The starting design is a 71-residue minibinder that lays its first strand alongside a strand of its target, a Nudix hydrolase domain-containing protein from Deinococcus. Its third helix and the loop that follows rest against the target's sheet. All structures and binding effects here are computed, and it would take experiments to confirm them.

Target sequence: MHTDEQTLPATYQVGVFALIRNRDAYLIVQPRQPLLPGGRQGLPGLLLGGSSGLNLVEMNLRRVVREQVKLVVSDLKLVGSHASRSPQDSGADARLNLIFGTEYSAGILDPNPEQVAAADWIPRTELLEPGAYPEWLAAAVRDFETTQAAAAPAEPAPSRLRFGRRR

Starting binder: QTIEFIISVGNGTLRVRLSEEFLRRPEAEVMREVERQMREQGASKEVIEIAQLLVKVAREHPEIAVPGLRQ

Co-folded model of the target and the binder:
């Protein structure tokens, strides 16, 4: 009946993560400190508490991708989000996890052993197999791919072929 | 019921207060109110966007985001 009982507090830490596509595969890492639910596998990323700067997500996520796996990526696009309760992170009540889809642009995959135990490009077909990976990951992959397909204007890319023409 | 979203980002803690009923209004209306509250606290544009994303998640998954909240 007190003021706090009429107001429901919902305290969050914010995590941001990169879903990096290279052709038909996505980068999956095994972080030394797992931040995402679903076992030991995750995505490169960080918690934003304690981070600073005006472009908080873009600058810090790009920096962490370079630090953890040595890659350069394209534009970041939010493709997934979920809340979870964090049993071990900081003892905080909950976590908001933001998944940003992006494309591999440059660099040679080189996991930083201080932060990442392993990193592999996993084919999309494997990620989308039922039960193989956490559903939030499969959902993010599908959302990213749907968004990219809808946004693909035709390049002026016809090209003439040989066999289809009369000769 | 009023929900106080408490967000730890950067070097501070930001707060957004929304009633359960208001949270169900059209997204654009809700996001404008989140922005208004965040600007009153001096939040940057990027931090405002994070708060808006949190509230969007809470609208889509209230059972996870706010324990004890009924739709």
């Amino acid at each position: 009946m007190h003021t706090d009982e009429q107001t429901l507090p919902a305290t969050y830490q914010v995590g941001v993560f990169a879903l990096i596509r290279n052709r038909d595969a996505y980068l999956i890492v095994q972080p030394r400190q797992p931040l995402l639910p679903g076992g030991r596998q995750g995505l490169p990323g960080l918690l934003l508490g304690g981070s600073s700067g005006l472009n908080l997500v873009e600058m810090n996520l790009r920096r962490v991708v370079r630090e953890q796996v040595k890659l350069v990526v394209s534009d970041l696009k939010l493709v997934g989000s979920h809340a979870s309760r964090s049993p071990q992170d900081s003892g905080a009540d909950a976590r908001l996890n933001l998944i940003f889809g992006t494309e591999y642009s440059a660099g040679i995959l080189d996991p930083n052993p201080e932060q990442v135990a392993a990193a592999d490009w996993i084919p999309r077909t494997e990620l989308l197999e039922p039960g193989a990976y956490p559903e939030w990951l499969a959902a993010a992959v599908r959302d990213f791919e749907t968004t990219q397909a809808a946004a693909a204007p035709a390049e002026p890319a016809p090209s003439r072929l040989r066999f289809g023409r009369r000769r | 019921q009023t929900i106080e979203f408490i967000i730890s980002v950067g070097n501070g803690t930001l707060r957004v207060r929304l009633s359960e009923e208001f949270l169900r209004r059209p997204e654009a209306e809700v996001m404008r109110e989140v922005e208004r509250q965040m600007r009153e606290q001096g939040a940057s544009k990027e931090v405002i966007e994070i708060a808006q994303l949190l509230v969007k998640v809470a609208r889509e998954h209230p059972e996870i985001a706010v324990p004890g909240l009924r739709q």

Binder residues E4, I6 and S8 form backbone hydrogen bonds along target L8, A10 and Y12. On the helix, binder I50, L54 and V57 lean on target V14, Y12 and A83, respectively. This design is the first running best.

P67→W is computed to be strongly unfavorable. The binder's loop proline rests against target R85, whereas the tryptophan variant cannot be placed reliably on the target. The large ring may not fit, or the loop may need proline's rigidity.

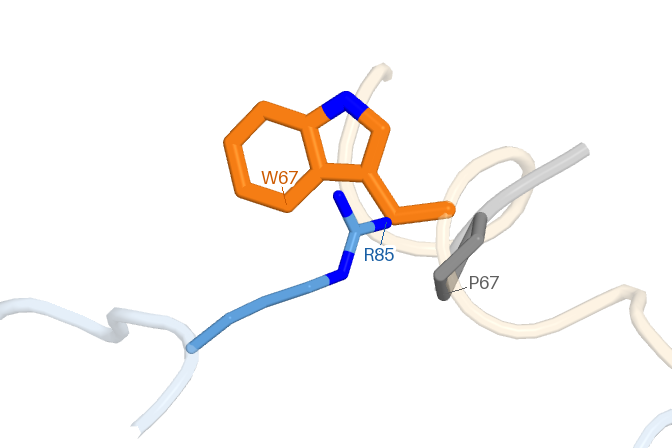
P67→W near target R85, overlaid on the earlier pose, with the old side chain gray, the new one orange and target residues blue. The close-ups each come from a single predicted structure, whose polar contacts are dashed; the description keeps to bonds found in a majority of the models.

Together, S8→R, L53→Q and A58→F are computed to be strongly favorable. R8 keeps the backbone bond to target Y12, while its long, positive side chain lies against target T11 and forms a salt bridge with D93. Where L53 only grazed the sheet, Q53 meets target L78 and hydrogen-bonds to S81. F58, like the alanine before it, has no stable contact. The new polar pairings plausibly explain the gain, though no mutation is tested alone. All three carry forward into the running best.

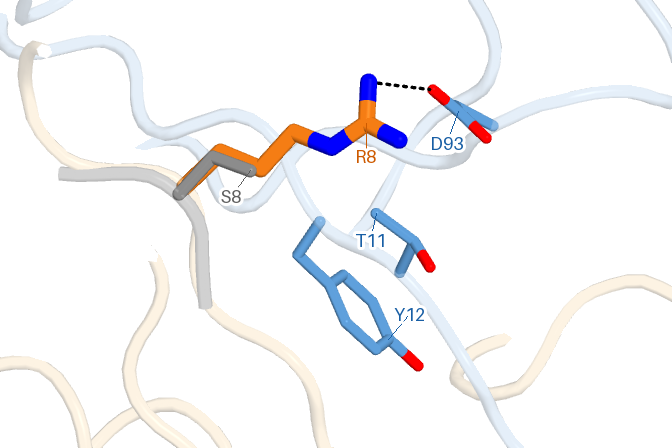
S8→R with target T11, Y12 and D93.

Pairing G10→Q with P67→W is computed to be highly unfavorable. In the running best, binder G10 skims the target's L48–G50 loop and P67 skims target R85. The variant has no dependable pose, as with tryptophan alone, so it says little about the glutamine.

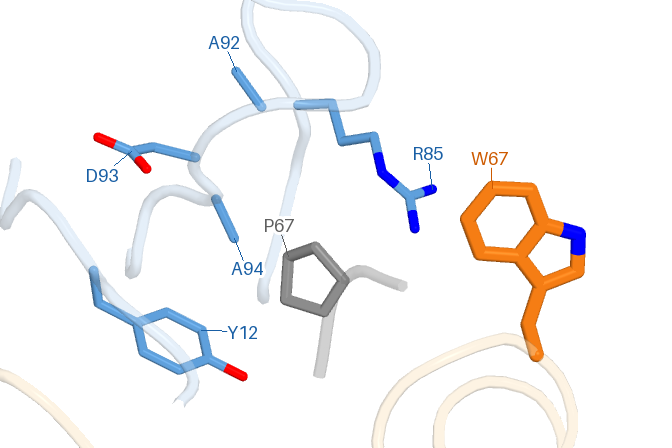
P67→W overlaid on the earlier pose, near target Y12, R85 and D93.

P67→E on its own is also computed to be strongly unfavorable. Glutamate might be expected to pair with target R85, but it finds no lasting partner. Binder R8 loses its salt bridge, and A65 and V66 lose contacts with target Y12 and A10. Proline may therefore matter mostly for shaping the loop.

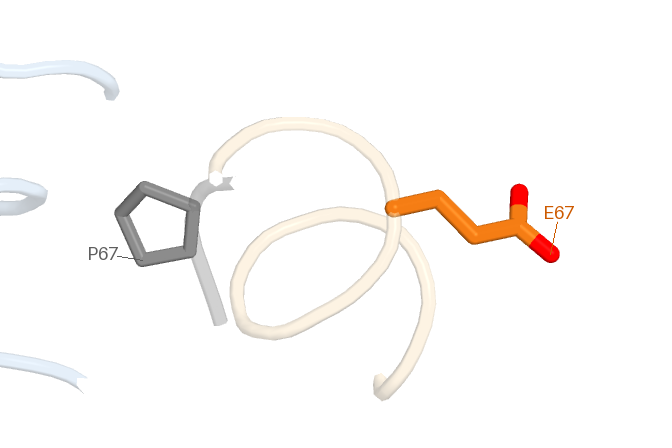
P67→E, with the old binder overlaid on the new pose and no target residue close enough to draw.

The variant with I6→L and A65→S is computed to be very unfavorable. L6 picks up target P9 but drops isoleucine's backbone bond to target A10, and S65 gives up the hydrogen bond to target Y12. The binder shifts, and its T2 and E4 lose backbone bonds too. Isoleucine's branching near the backbone favors strands, which may help hold this pairing.

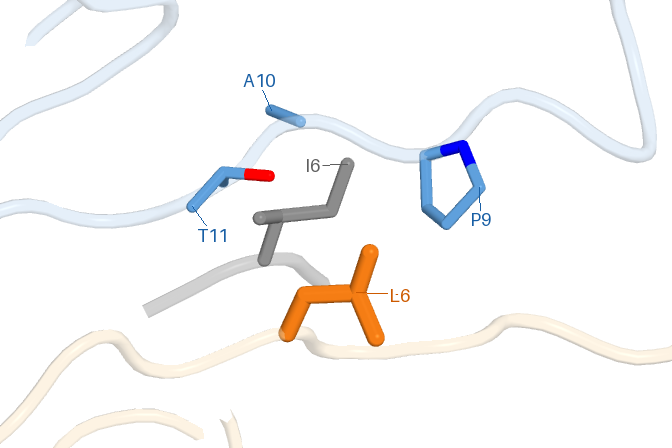
I6→L beside target P9, A10 and T11.

E49→M is computed to be favorable and joins the running best. The glutamate on the binder's helix had no steady partner, while methionine reaches target F100. A flexible, nonpolar side chain probably suits that aromatic ring better than a charge does. Binder I3 and F5 also settle against target L8 and A10, although A65 loses its bond to target Y12.

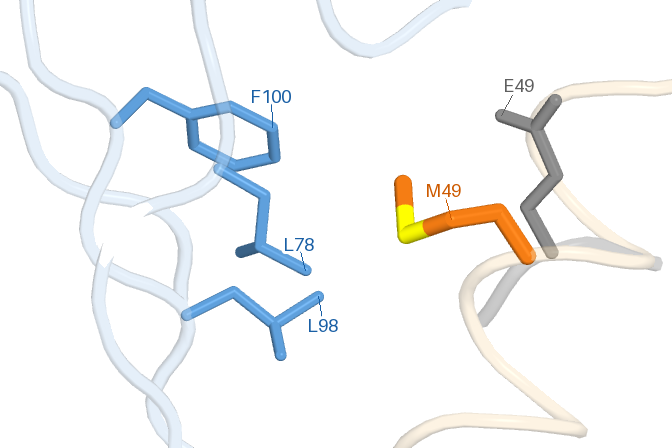
E49→M with target L78, L98 and F100.

Combining I3→Y, V9→T and V57→I is computed to be strongly unfavorable. Y3 still touches target L8, but the more polar T9 lets go of target L48. Binder V57 was nestled among target S81, H82, A83 and L96, and isoleucine keeps only S81 and H82, perhaps because space is tight. The R8 salt bridge also disappears, and the blame cannot be divided.

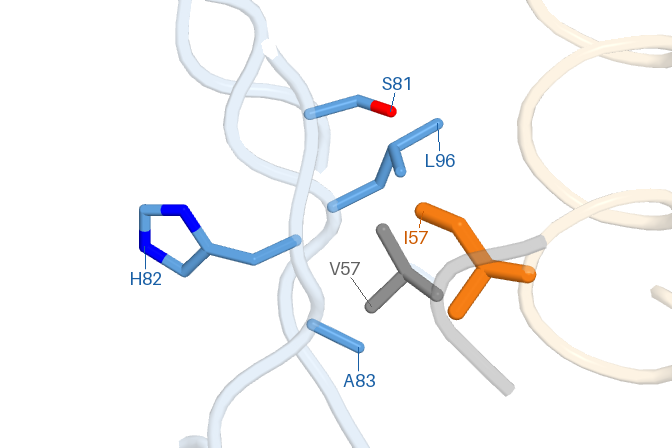
Binder V57→I among target S81, H82, A83 and L96.

I3→F, F5→M and V66→S are computed to be unfavorable by a wide margin. Binder position 3 comes away from target L8, and positions 5 and 66 no longer sit firmly on target A10. Binder T2 and E4 also lose backbone bonds, suggesting that the original nonpolar side chains help keep the strands zipped together.

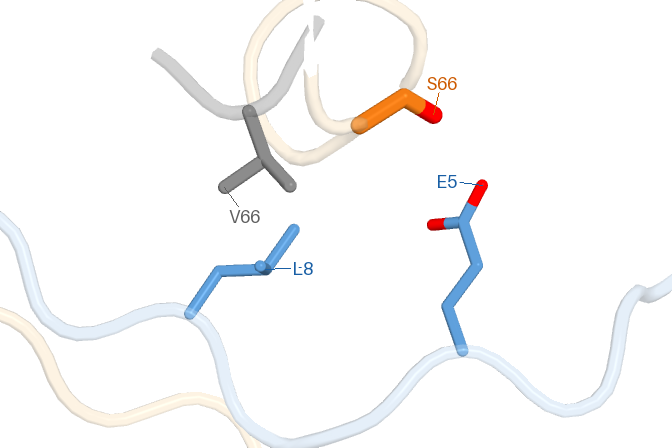
V66→S with target E5 and L8, the old binder overlaid on the new pose.

With T2→L and E4→L, the result is computed to be unfavorable. Both leucines preserve the backbone bonds, and L4 even adds contact with target T7 and P9. The cost may lie elsewhere: binder I3 and F5 slip off target L8 and A10, and the R8 salt bridge breaks.

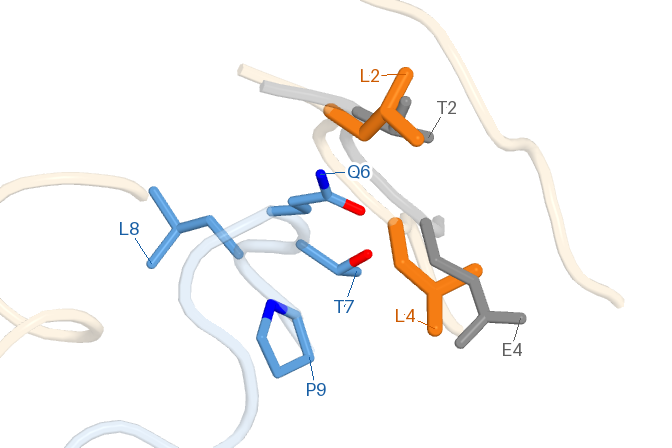
T2→L and E4→L along target Q6, T7, L8 and P9.

I7→Q plus I50→N is computed to be heavily unfavorable. Binder I50 normally presses on target V14, with I7 at the fringe of the same spot. No trustworthy pose emerges for the variant, but placing polar amides against a greasy surface is a likely problem.

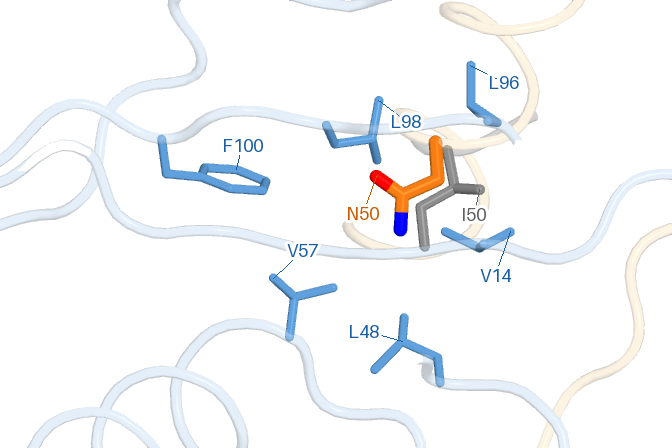
I50→N overlaid on the earlier pose, near target V14, L48, L96 and L98.

The loop mutations A65→S and V66→I are computed to be unfavorable. In the running best, A65 tucks against target A10 and Y12 and makes a backbone hydrogen bond to target R85, while V66 also covers A10. Their replacements only brush the target, hinting that this loop has little room for larger side chains.

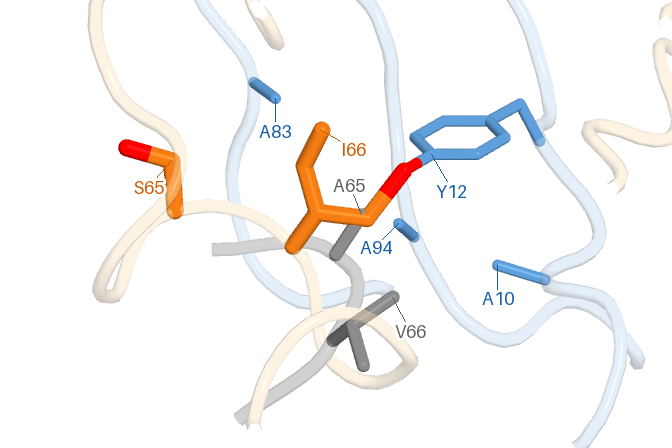
A65→S and V66→I near target A10, Y12 and A83, the old binder overlaid on the new pose.

R8→K with L54→I is computed to be roughly neutral, so the running best stays. Lysine retains the contact with target T11 and the salt bridge to D93, though not the backbone bond to Y12. Isoleucine sits on target Y12 and L96 as leucine did. Conserving charge and nonpolar character appears to be enough here.

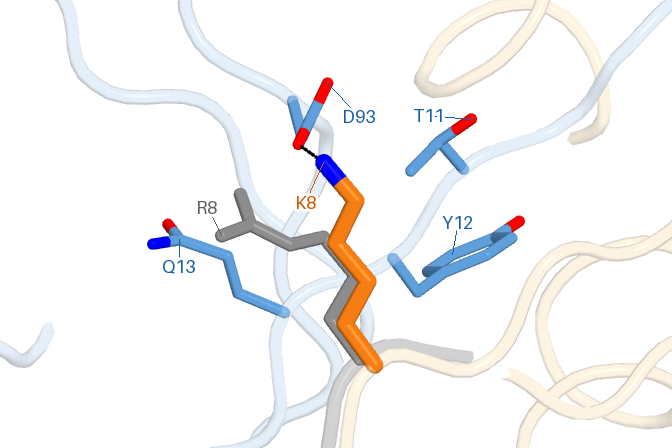
R8→K with target T11, Y12, Q13 and D93.

A variant carrying T2→I and A65→Y is computed to be strongly unfavorable. I2 holds its backbone bonds and adds contact with target T7. Y65 still reaches target A10 but loses Y12 and R85, and the binder's R8 salt bridge goes as well. Tyrosine may be too bulky for alanine's niche.

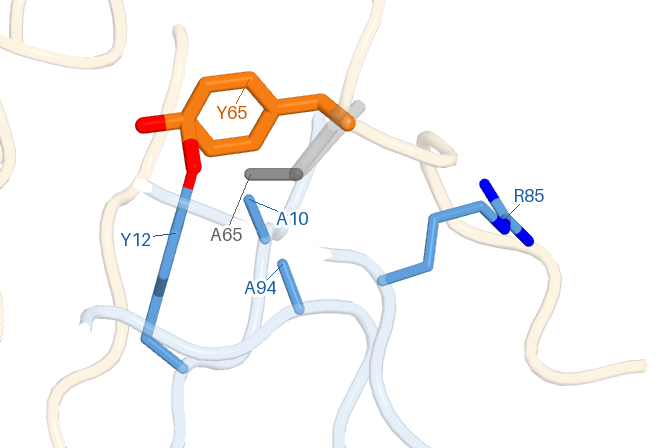
A65→Y with target A10, Y12, R85 and A94.

V9→T, Q53→A and A65→S together are computed to be very unfavorable. T9 trades target L48 for target L54. A53 cannot hydrogen-bond to target S81 and hardly reaches L78 or L98, while S65 keeps target Y12 but loses A10 and R85. Any of these losses could contribute.

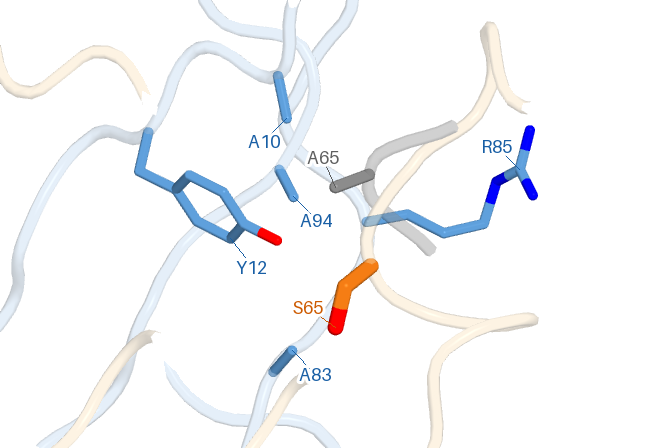
A65→S with target A10, Y12, A83 and R85.

E4→Y with L54→A is computed to be favorable, and both enter the running best. Y4 makes the same backbone bonds as glutamate, and A54 stays on target Y12 while giving up L96. These contacts do not explain the gain by themselves. The helix may seat more closely, since binder M49 now reaches target L78 and Q53 lies against target S81 and L96.

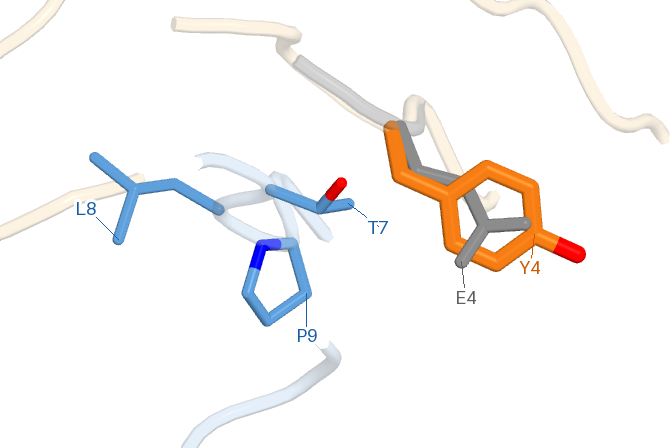
E4→Y beside target T7, L8 and P9.

Making I6→T and I50→L is computed to be strongly unfavorable. Binder I6 was paired with target A10 and Y12 and resting on T11, and binder I50 was against target V14. The variant's placement is too uncertain to read. Threonine's polarity or leucine's different shape could be responsible.

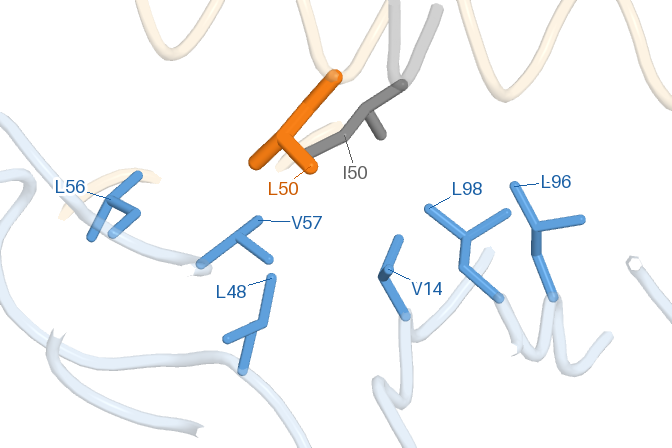
I50→L overlaid on the earlier pose, near target V14, L48, L56 and L98.

The best design overall carries E4→Y, S8→R, E49→M, L53→Q, L54→A and A58→F. It is computed to be far more favorable than the start, with a confidently predicted interface.

Final binder: QTIYFIIRVGNGTLRVRLSEEFLRRPEAEVMREVERQMREQGASKEVIMIAQQAVKVFREHPEIAVPGLRQ

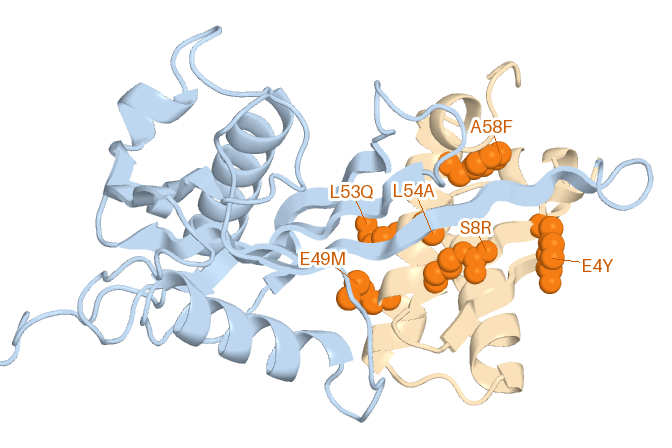
The final complex, with the target pale blue, the binder pale orange and side chains that differ from the start as orange spheres.

Against this target, the predictions favor a binder strand whose positions 2, 4, 6 and 8 pair with the target backbone from Q6 to Y12. They favor keeping the nonpolar I3, F5, I6 and V9 along it, with arginine or lysine at position 8 to meet target D93.

On the binder's helix, the preferred set is methionine at 49 for target F100, isoleucine at 50 for target V14, glutamine at 53 for target S81, and a compact valine at 57. Position 54 accepts several nonpolar side chains, including alanine. Of these helix choices, only M49 is tested alone.

In the binder's loop, the predictions favor small A65, nonpolar V66 and rigid P67. They argue against replacing that proline and, less certainly because the mutations come in groups, against enlarging position 65 or putting polar side chains against target V14 and L48.